Q: What is the target, and where does the binder sit?

A: It is a PEBP family protein from Desulfatibacillum. The binder, a nanobody, is modelled against a site made of loops, a strand and a short stretch of helix.

Q: The target sequence is: MNPNGILELTVASSAFEDLETIPFEHTQFGANRSVPLAWEGAPEGVKSYAVVANDPDAPSPRLRLFNFTHWVVFDIPPDMASLEPGLPVKPLLEKGIKQGKNGYGKNGYAGPKPPFGEHRYIFTVYALDAMLGLDPAKTGKKALIKAMRGRILAQGKITGLYKKG

The starting nanobody is: QVQLQESGGGLVQAGGSLRLSCAASGNINSSFVLGWYRQAPGKEREFVAGIRGDDTNYADSVKGRFTISRDNAKNTVYLQMNSLKPEDTAVYYCAAFNIITGPLYWGQGTQVTVSS

Computed backbone of the complex, before any changes:
């Protein structure tokens, strides 16, 4: 553990600003294209990146029964600082990048589809000191978080909003 | 259809324990998140705890004191409430939400009263 704890990554998207509306094309109401993400500030020693997207406001902001997982990505190469939009829904992408199971059980991005109210969609990027090498067909958010324990060098997030209609 | 029936409420002294049960009728599959909410007089209904498979979630006000669990053989969800406080006094409602189809089902509620 470094003397300052987990360091901060700066996370941004070319599609939306922090706490702004996610564009329609990135939602399940539209094209369901994955959002583009970029990050800066990675410390030395990064061997991979991971991304988790979640909605803590399900089924609505007032009820908040559960935290829904929208995206699980891991084994992103250390020389990458971004993800392009529109990644396919499948467990293995180019360059060894893996997509784990989202809250529907699918290996890829599920965009916003809030039934009621304005939901927060929190995209967290983790800089890790190892490639995780997990089987994406058996990896959800819980398994990814468990595997990252003690390996996180830095992290950061961007939050998008969406309300139907 | 899913119907939910709570039981196990009652009067208990502060510091005591109580276990609530929620029996579900109908088929509860992996698409359902089940949980507990509570409503004190004059206040809005608030989230207490939720469970989906092995994943659990708790309101900050009850973490470390309440434990949600599920018996799949009996289609029953439990809320073990320890170290009870007067502010835990409320009607406790069982809820079920189908993440695929979207309906939210409620039980009738069971009264919990914590005396000081």
């Amino acid at each position: 553990m470094n003397p300052n704890g987990i360091l901060e990554l700066t996370v941004a998207s070319s599609a939306f600003e922090d706490l702004e509306t996610i564009p329609f094309e990135h939602t399940q109401f539209g094209a369901n294209r994955s959002v583009p993400l970029a990050w800066e500030g990675a410390p030395e020693g990064v061997k991979s990146y991971a991304v988790v997207a979640n909605d803590p406001d399900a089924p609505s902001p007032r009820l908040r029964l559960f935290n829904f997982t929208h995206w699980v990505v891991f084994d992103i190469p250390p020389d990458m600082a971004s993800l392009e939009p529109g990644l396919p829904v499948k467990p293995l992408l180019e360059k060894g990048i893996k997509q784990g199971k989202n809250g529907y059980g699918k290996n890829g991005y599920a965009g916003p589809k809030p039934p009621f109210g304005e939901h927060r969609y929190i995209f967290t990027v983790y800089a890790l000191d190892a490639m995780l090498g997990l089987d994406p067909a058996k990896t959800g958010k819980k398994a990814l978080i468990k595997a990252m324990r003690g390996r996180i060098l830095a992290q950061g997030k961007i939050t998008g909003l969406y309300k139907k209609g | 259809q899913v119907q939910l029936q709570e039981s196990g409420g009652g009067l208990v002294q502060a510091g005591g324990s109580l276990r609530l049960s929620c029996a579900a009728s109908g088929n509860i599959n992996s698409s359902f998140v089940l949980g507990w909410y509570r409503q004190a007089p004059g206040k809005e209904r608030e989230f207490v705890a939720g469970i989906r498979g092995d994943d659990t979630n708790y309101a900050d006000s009850v973490k470390g004191r309440f434990t949600i669990s599920r018996d799949n053989a009996k289609n029953t969800v439990y809320l073990q409430m320890n170290s009870l406080k007067p502010e835990d006094t409320a009607v406790y409602y069982c809820a079920a939400f189908n993440i695929i189809t979207g309906p939210l089902y409620w039980g009738q509620g069971t009264q919990v009263t914590v005396s000081s």

How do they meet?

A: Numbering runs sequentially along each chain, without an antibody scheme. The binder's framework residues Y37, F47 and W106 cover target loop residues L63 to L65, while its V33, F97 and I99 gather around target F66. Binder E44 and D55 form salt bridges with target R62 and K142, respectively. All structures and outcomes here come from computer predictions of the complex, and none is measured.

Q: What happens with R52F in CDR2 and L104W in CDR3?

A: Predicted binding is reduced. Binder R52 donates a hydrogen bond to the backbone of target G103, and binder L104 grazes target L63. Phenylalanine cannot make that bond and tryptophan needs more room, but the variant has no reliable placement, so neither edit can be singled out.

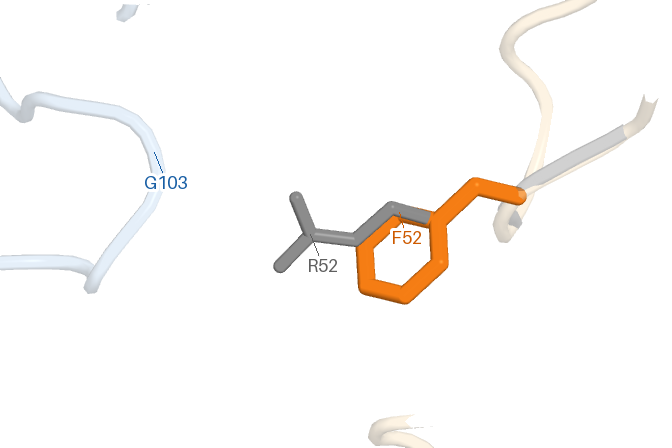
R52F is overlaid on the earlier pose near target G103, with the old side chain gray, the new one orange and the target blue. In every panel, a dashed line is a polar contact in that particular model; a bond that most other predictions lack is treated as absent in the text.

Q: And N57Y in CDR2?

A: It underperforms in silico. Binder N57 lies at the fringe of target R64, L65 and F66. A large ring may fit poorly there, though its position is too uncertain to tell.

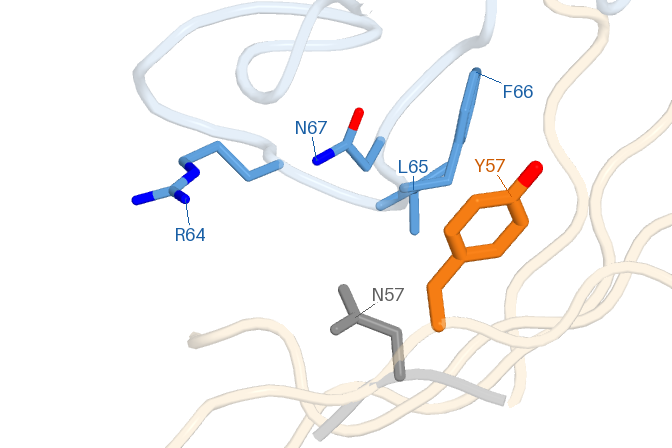
N57Y is shown beside target R64, L65, F66 and N67.

Q: How about D54Q with D55Q, in the same loop?

A: The predicted effect is negative, so the starting design remains the current lead. Both aspartates lie by target K142, D54 only brushing it. Neutral glutamine cannot keep the D55 salt bridge, a plausible cost, although the variant's pose is unresolved.

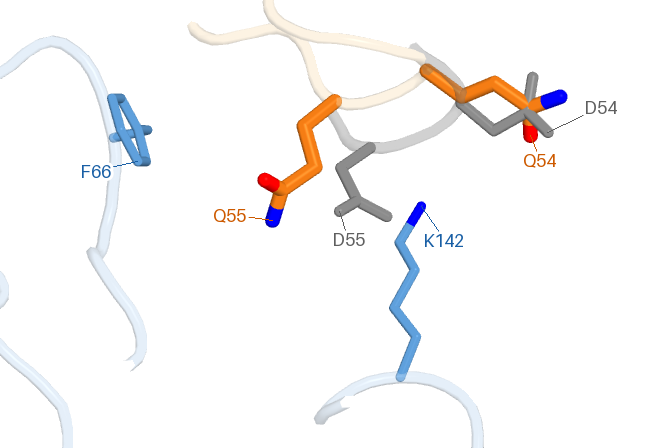
D54Q and D55Q appear with target F66 and K142.

Q: What do F32Y and V33A do in CDR1?

A: Predicted binding is improved, and this variant becomes the current lead. Binder position 32 has no lasting target contact with either ring, while A33 rests against target L65 and F66 as valine does. The smaller side chain may let them settle closer, but the edits share the credit.

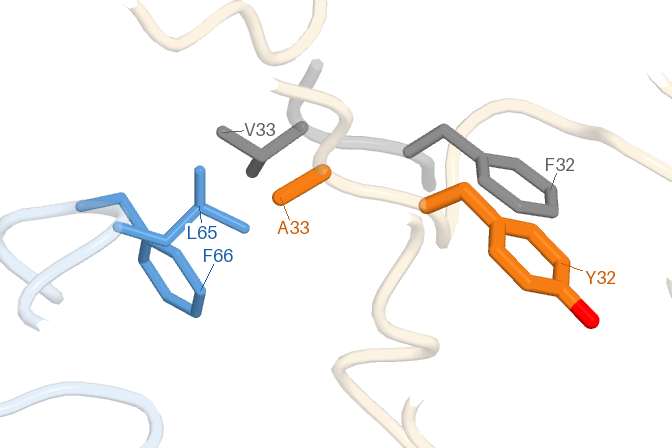
V33A and F32Y are drawn with target L65 and F66.

Q: From there, what about A33Q and D55N?

A: Predicted binding is sharply reduced, with no dependable pose. Glutamine puts a long polar group where alanine meets the hydrophobic target L65 and F66. Asparagine removes a charge near target K142, which D55 now only skims. Either could contribute.

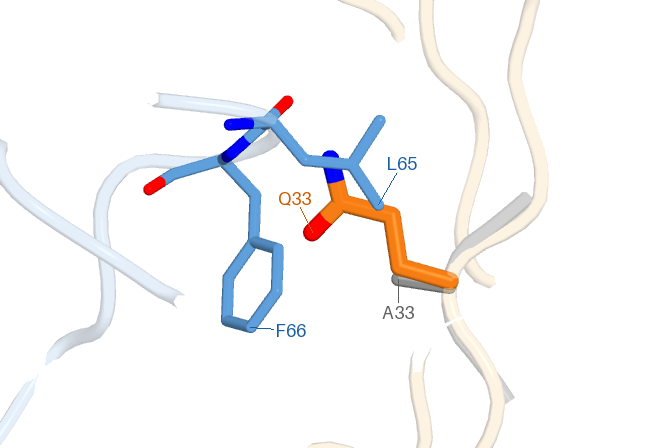
A33Q is laid onto the earlier pose beside target L65 and F66.

Q: What does T56R in CDR2 do?

A: It outperforms the current lead in silico and is carried forward. Neither threonine nor arginine touches the target consistently, so the contacts do not explain the gain.

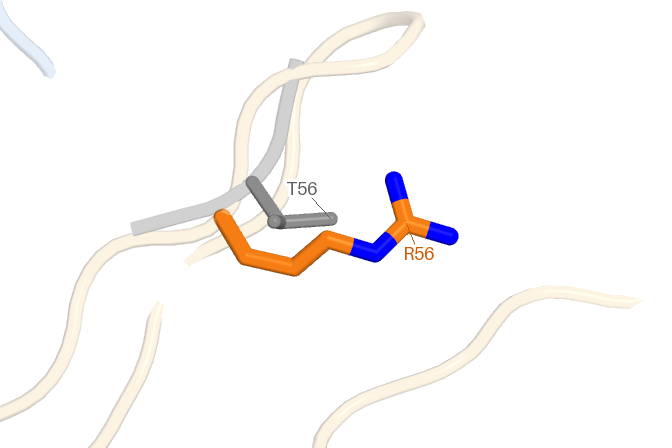
T56R is shown with no target residue near enough to draw.

Q: And G53R, nearby?

A: Predicted binding is essentially unchanged, and G53 stays. Neither residue engages the target steadily, which may be why the added bulk and charge are tolerated.

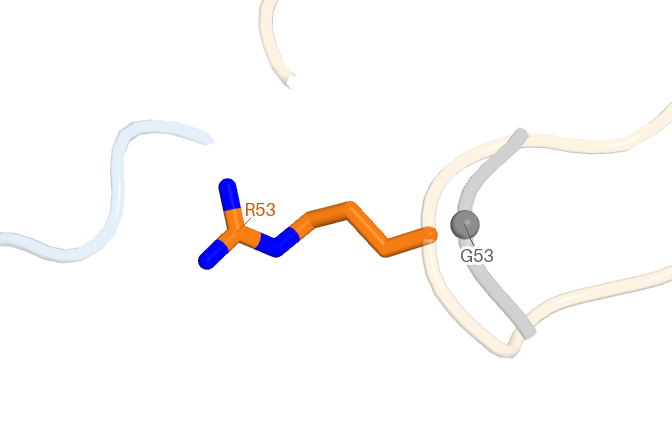
G53R appears without any target residue in drawing range.

Q: What about D54N with F97L in CDR3?

A: The predicted effect is strongly negative. Binder F97 nestles against target P59, F66 and P115, whereas D54 just reaches target K142. Aromatic faces pack well against prolines and other aromatics, so losing the ring is a reasonable suspect, but the edits are paired and the variant cannot be placed reliably.

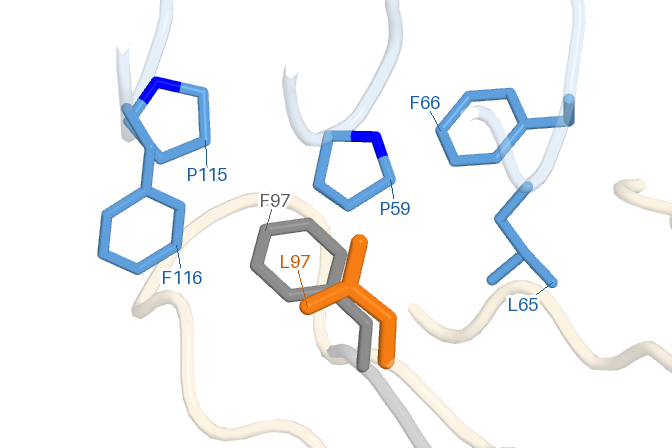
F97L is shown among target P59, L65, F66, P115 and F116.

Q: How does G35N in CDR1 fare?

A: It underperforms by a wide margin in silico, leaving the pose uncertain. Binder G35 makes only glancing contact with target L65. Having no side chain, glycine may leave room for that leucine or for neighbouring binder residues.

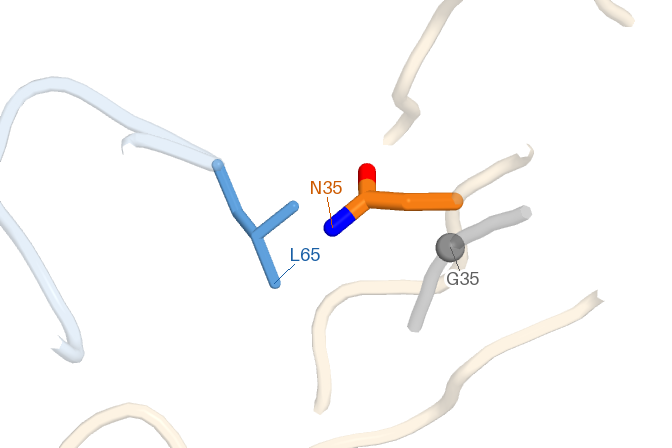
G35N is drawn next to target L65.

Q: And L104V?

A: Predicted binding is reduced. Binder V104 sits more fully against target L63 than leucine does, and binder I99 gains contact with target Y104. These contacts do not explain the loss, a reminder that added packing need not mean a better prediction.

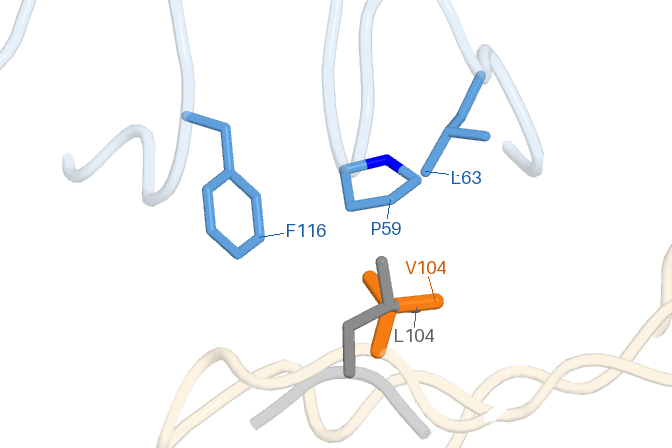
L104V appears with target P59, L63 and F116.

Q: What does F97M do by itself?

A: Predicted binding is greatly reduced, and no trustworthy pose emerges. Methionine is hydrophobic but flexible, without a flat face to offer target P59, F66 and P115. Together with the leucine variant, this suggests that the patch prefers a ring.

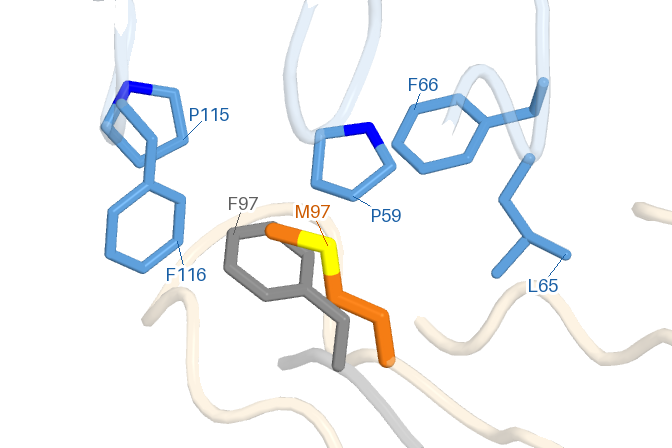
F97M is shown amid target P59, L65, F66, P115 and F116.

Q: What about R52F paired with G102D in CDR3?

A: The predicted effect is strongly positive, and both edits join the current lead. Binder R52 lies against target F66 and hydrogen bonds to G103; F52 gives up the bond and meets both F66 and F68, extending an aromatic cluster. Binder G102 grazes target F116, whereas D102 rests on P115, and binder I99 gains target Y104. Since R52F also appears in a losing variant, with L104W on the starting design, its value may depend on context, and its share here is not isolated.

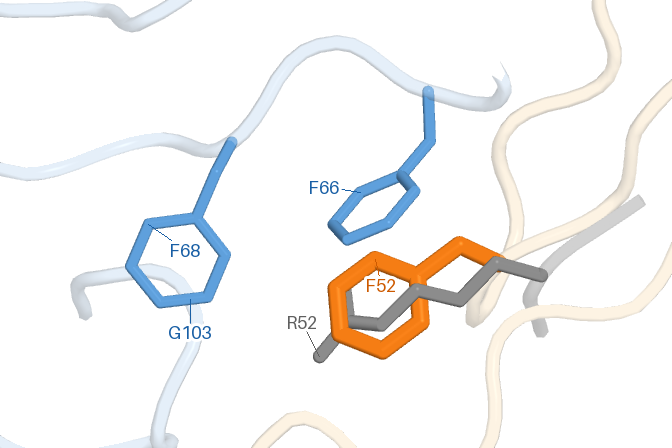
R52F is drawn with target F66, F68 and G103.

Q: How do A33V and F52M compare with that?

A: They underperform heavily in silico, without a settled pose. Valine restores bulk against target L65 and F66, and methionine removes the ring facing F66 and F68. That fits a preference for a small residue at binder position 33, an aromatic one at 52, or both.

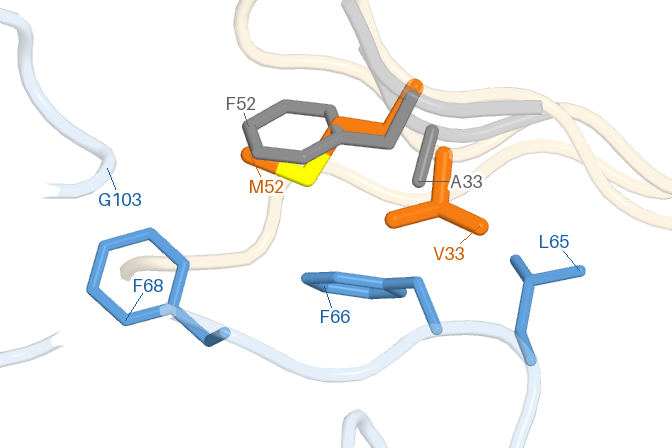
A33V and F52M are overlaid on the earlier pose with target L65, F66, F68 and G103.

Q: What happens with D55E and, in CDR3, P103I?

A: Predicted binding is improved, and both are kept. Where binder D55 only skims target K142, E55 forms a salt bridge with K141 on the helix, plausibly through its longer reach. Binder D54 also gains a backbone hydrogen bond with target K142. Binder position 103 has no steady contact either way, though replacing proline could alter the loop.

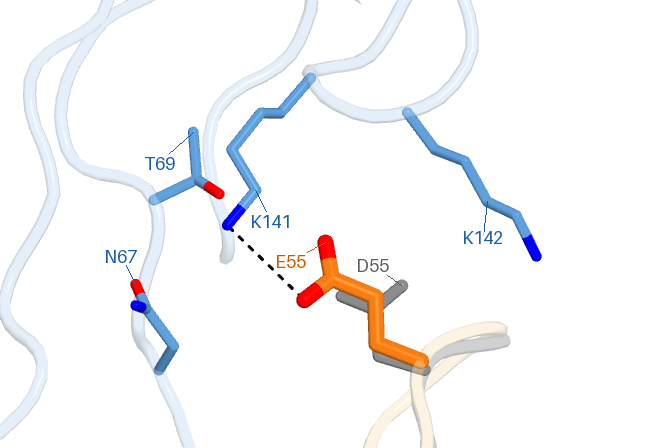
D55E is shown near target N67, T69, K141 and K142.

Q: And G35V with L104V?

A: The predicted effect is negative and large. Binder G35 and L104 lightly touch target L65 and L63, respectively, and the variant's placement is unclear. Crowding at 35 would agree with the G35N result, but L104V also underperforms alone.

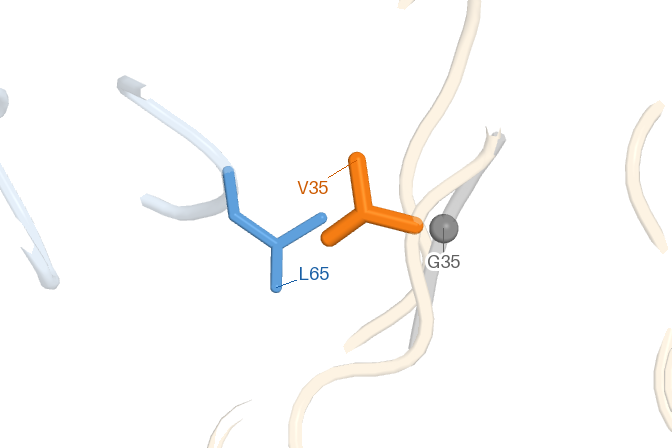
G35V is laid onto the earlier pose by target L65.

Q: What about I99V and I100M in CDR3?

A: Predicted binding is about the same, so the current lead stands. Binder V99 keeps target F66 and Y104 and adds F68, while M100 lies against Y104 as isoleucine does. This patch seems to accept some variety in hydrophobic shape.

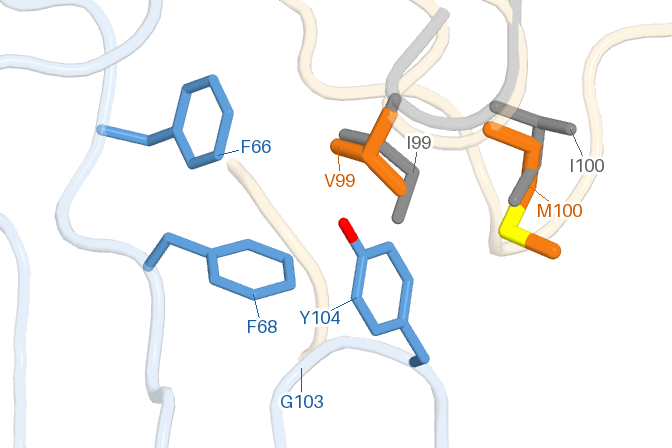
I99V and I100M appear with target F66, F68, G103 and Y104.

Q: Which design comes out best overall?

A: The one carrying F32Y, V33A, R52F, D55E, T56R, G102D and P103I. It far outperforms the start in silico, and its interface is modelled with confidence.

Its sequence is: QVQLQESGGGLVQAGGSLRLSCAASGNINSSYALGWYRQAPGKEREFVAGIFGDERNYADSVKGRFTISRDNAKNTVYLQMNSLKPEDTAVYYCAAFNIITDILYWGQGTQVTVSS

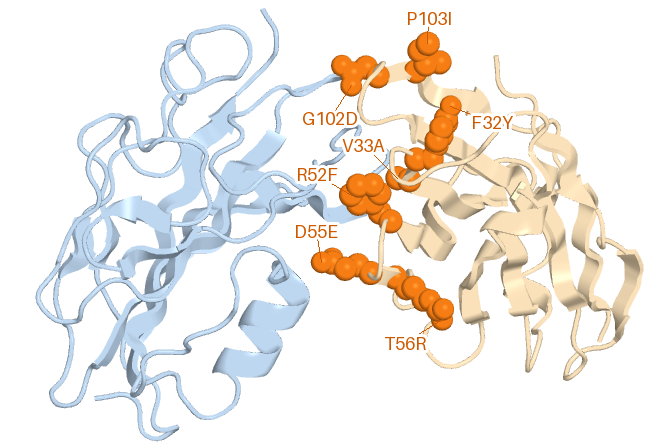
The whole final complex shows the target in pale blue, the binder in pale orange and the side chains that differ from the start as orange spheres.

Q: So what does this target want from a binder?

A: The predictions favor a hydrophobic, largely aromatic cover around target F66. Binder F97 spans target P59, F66 and P115, binder F52 meets F66 and F68, and a small A33 sits against L65 and F66. Framework Y37, F47 and W106 hold the target's L63 and L65, with Y37 hydrogen bonding to the L63 backbone.

Around that core, they favor hydrophobic side chains at binder 99 and 100 against target Y104, binder D102 beside target P115, and acidic residues at binder 54 and 55 facing target K142 and K141. Binder R56 helps for reasons the contacts leave open.

Single edits argue against methionine at binder 97, asparagine in place of G35, tyrosine at 57 and valine at 104. Paired edits suggest, less firmly, avoiding bulk at 33, methionine at 52 and loss of the CDR2 negative charges.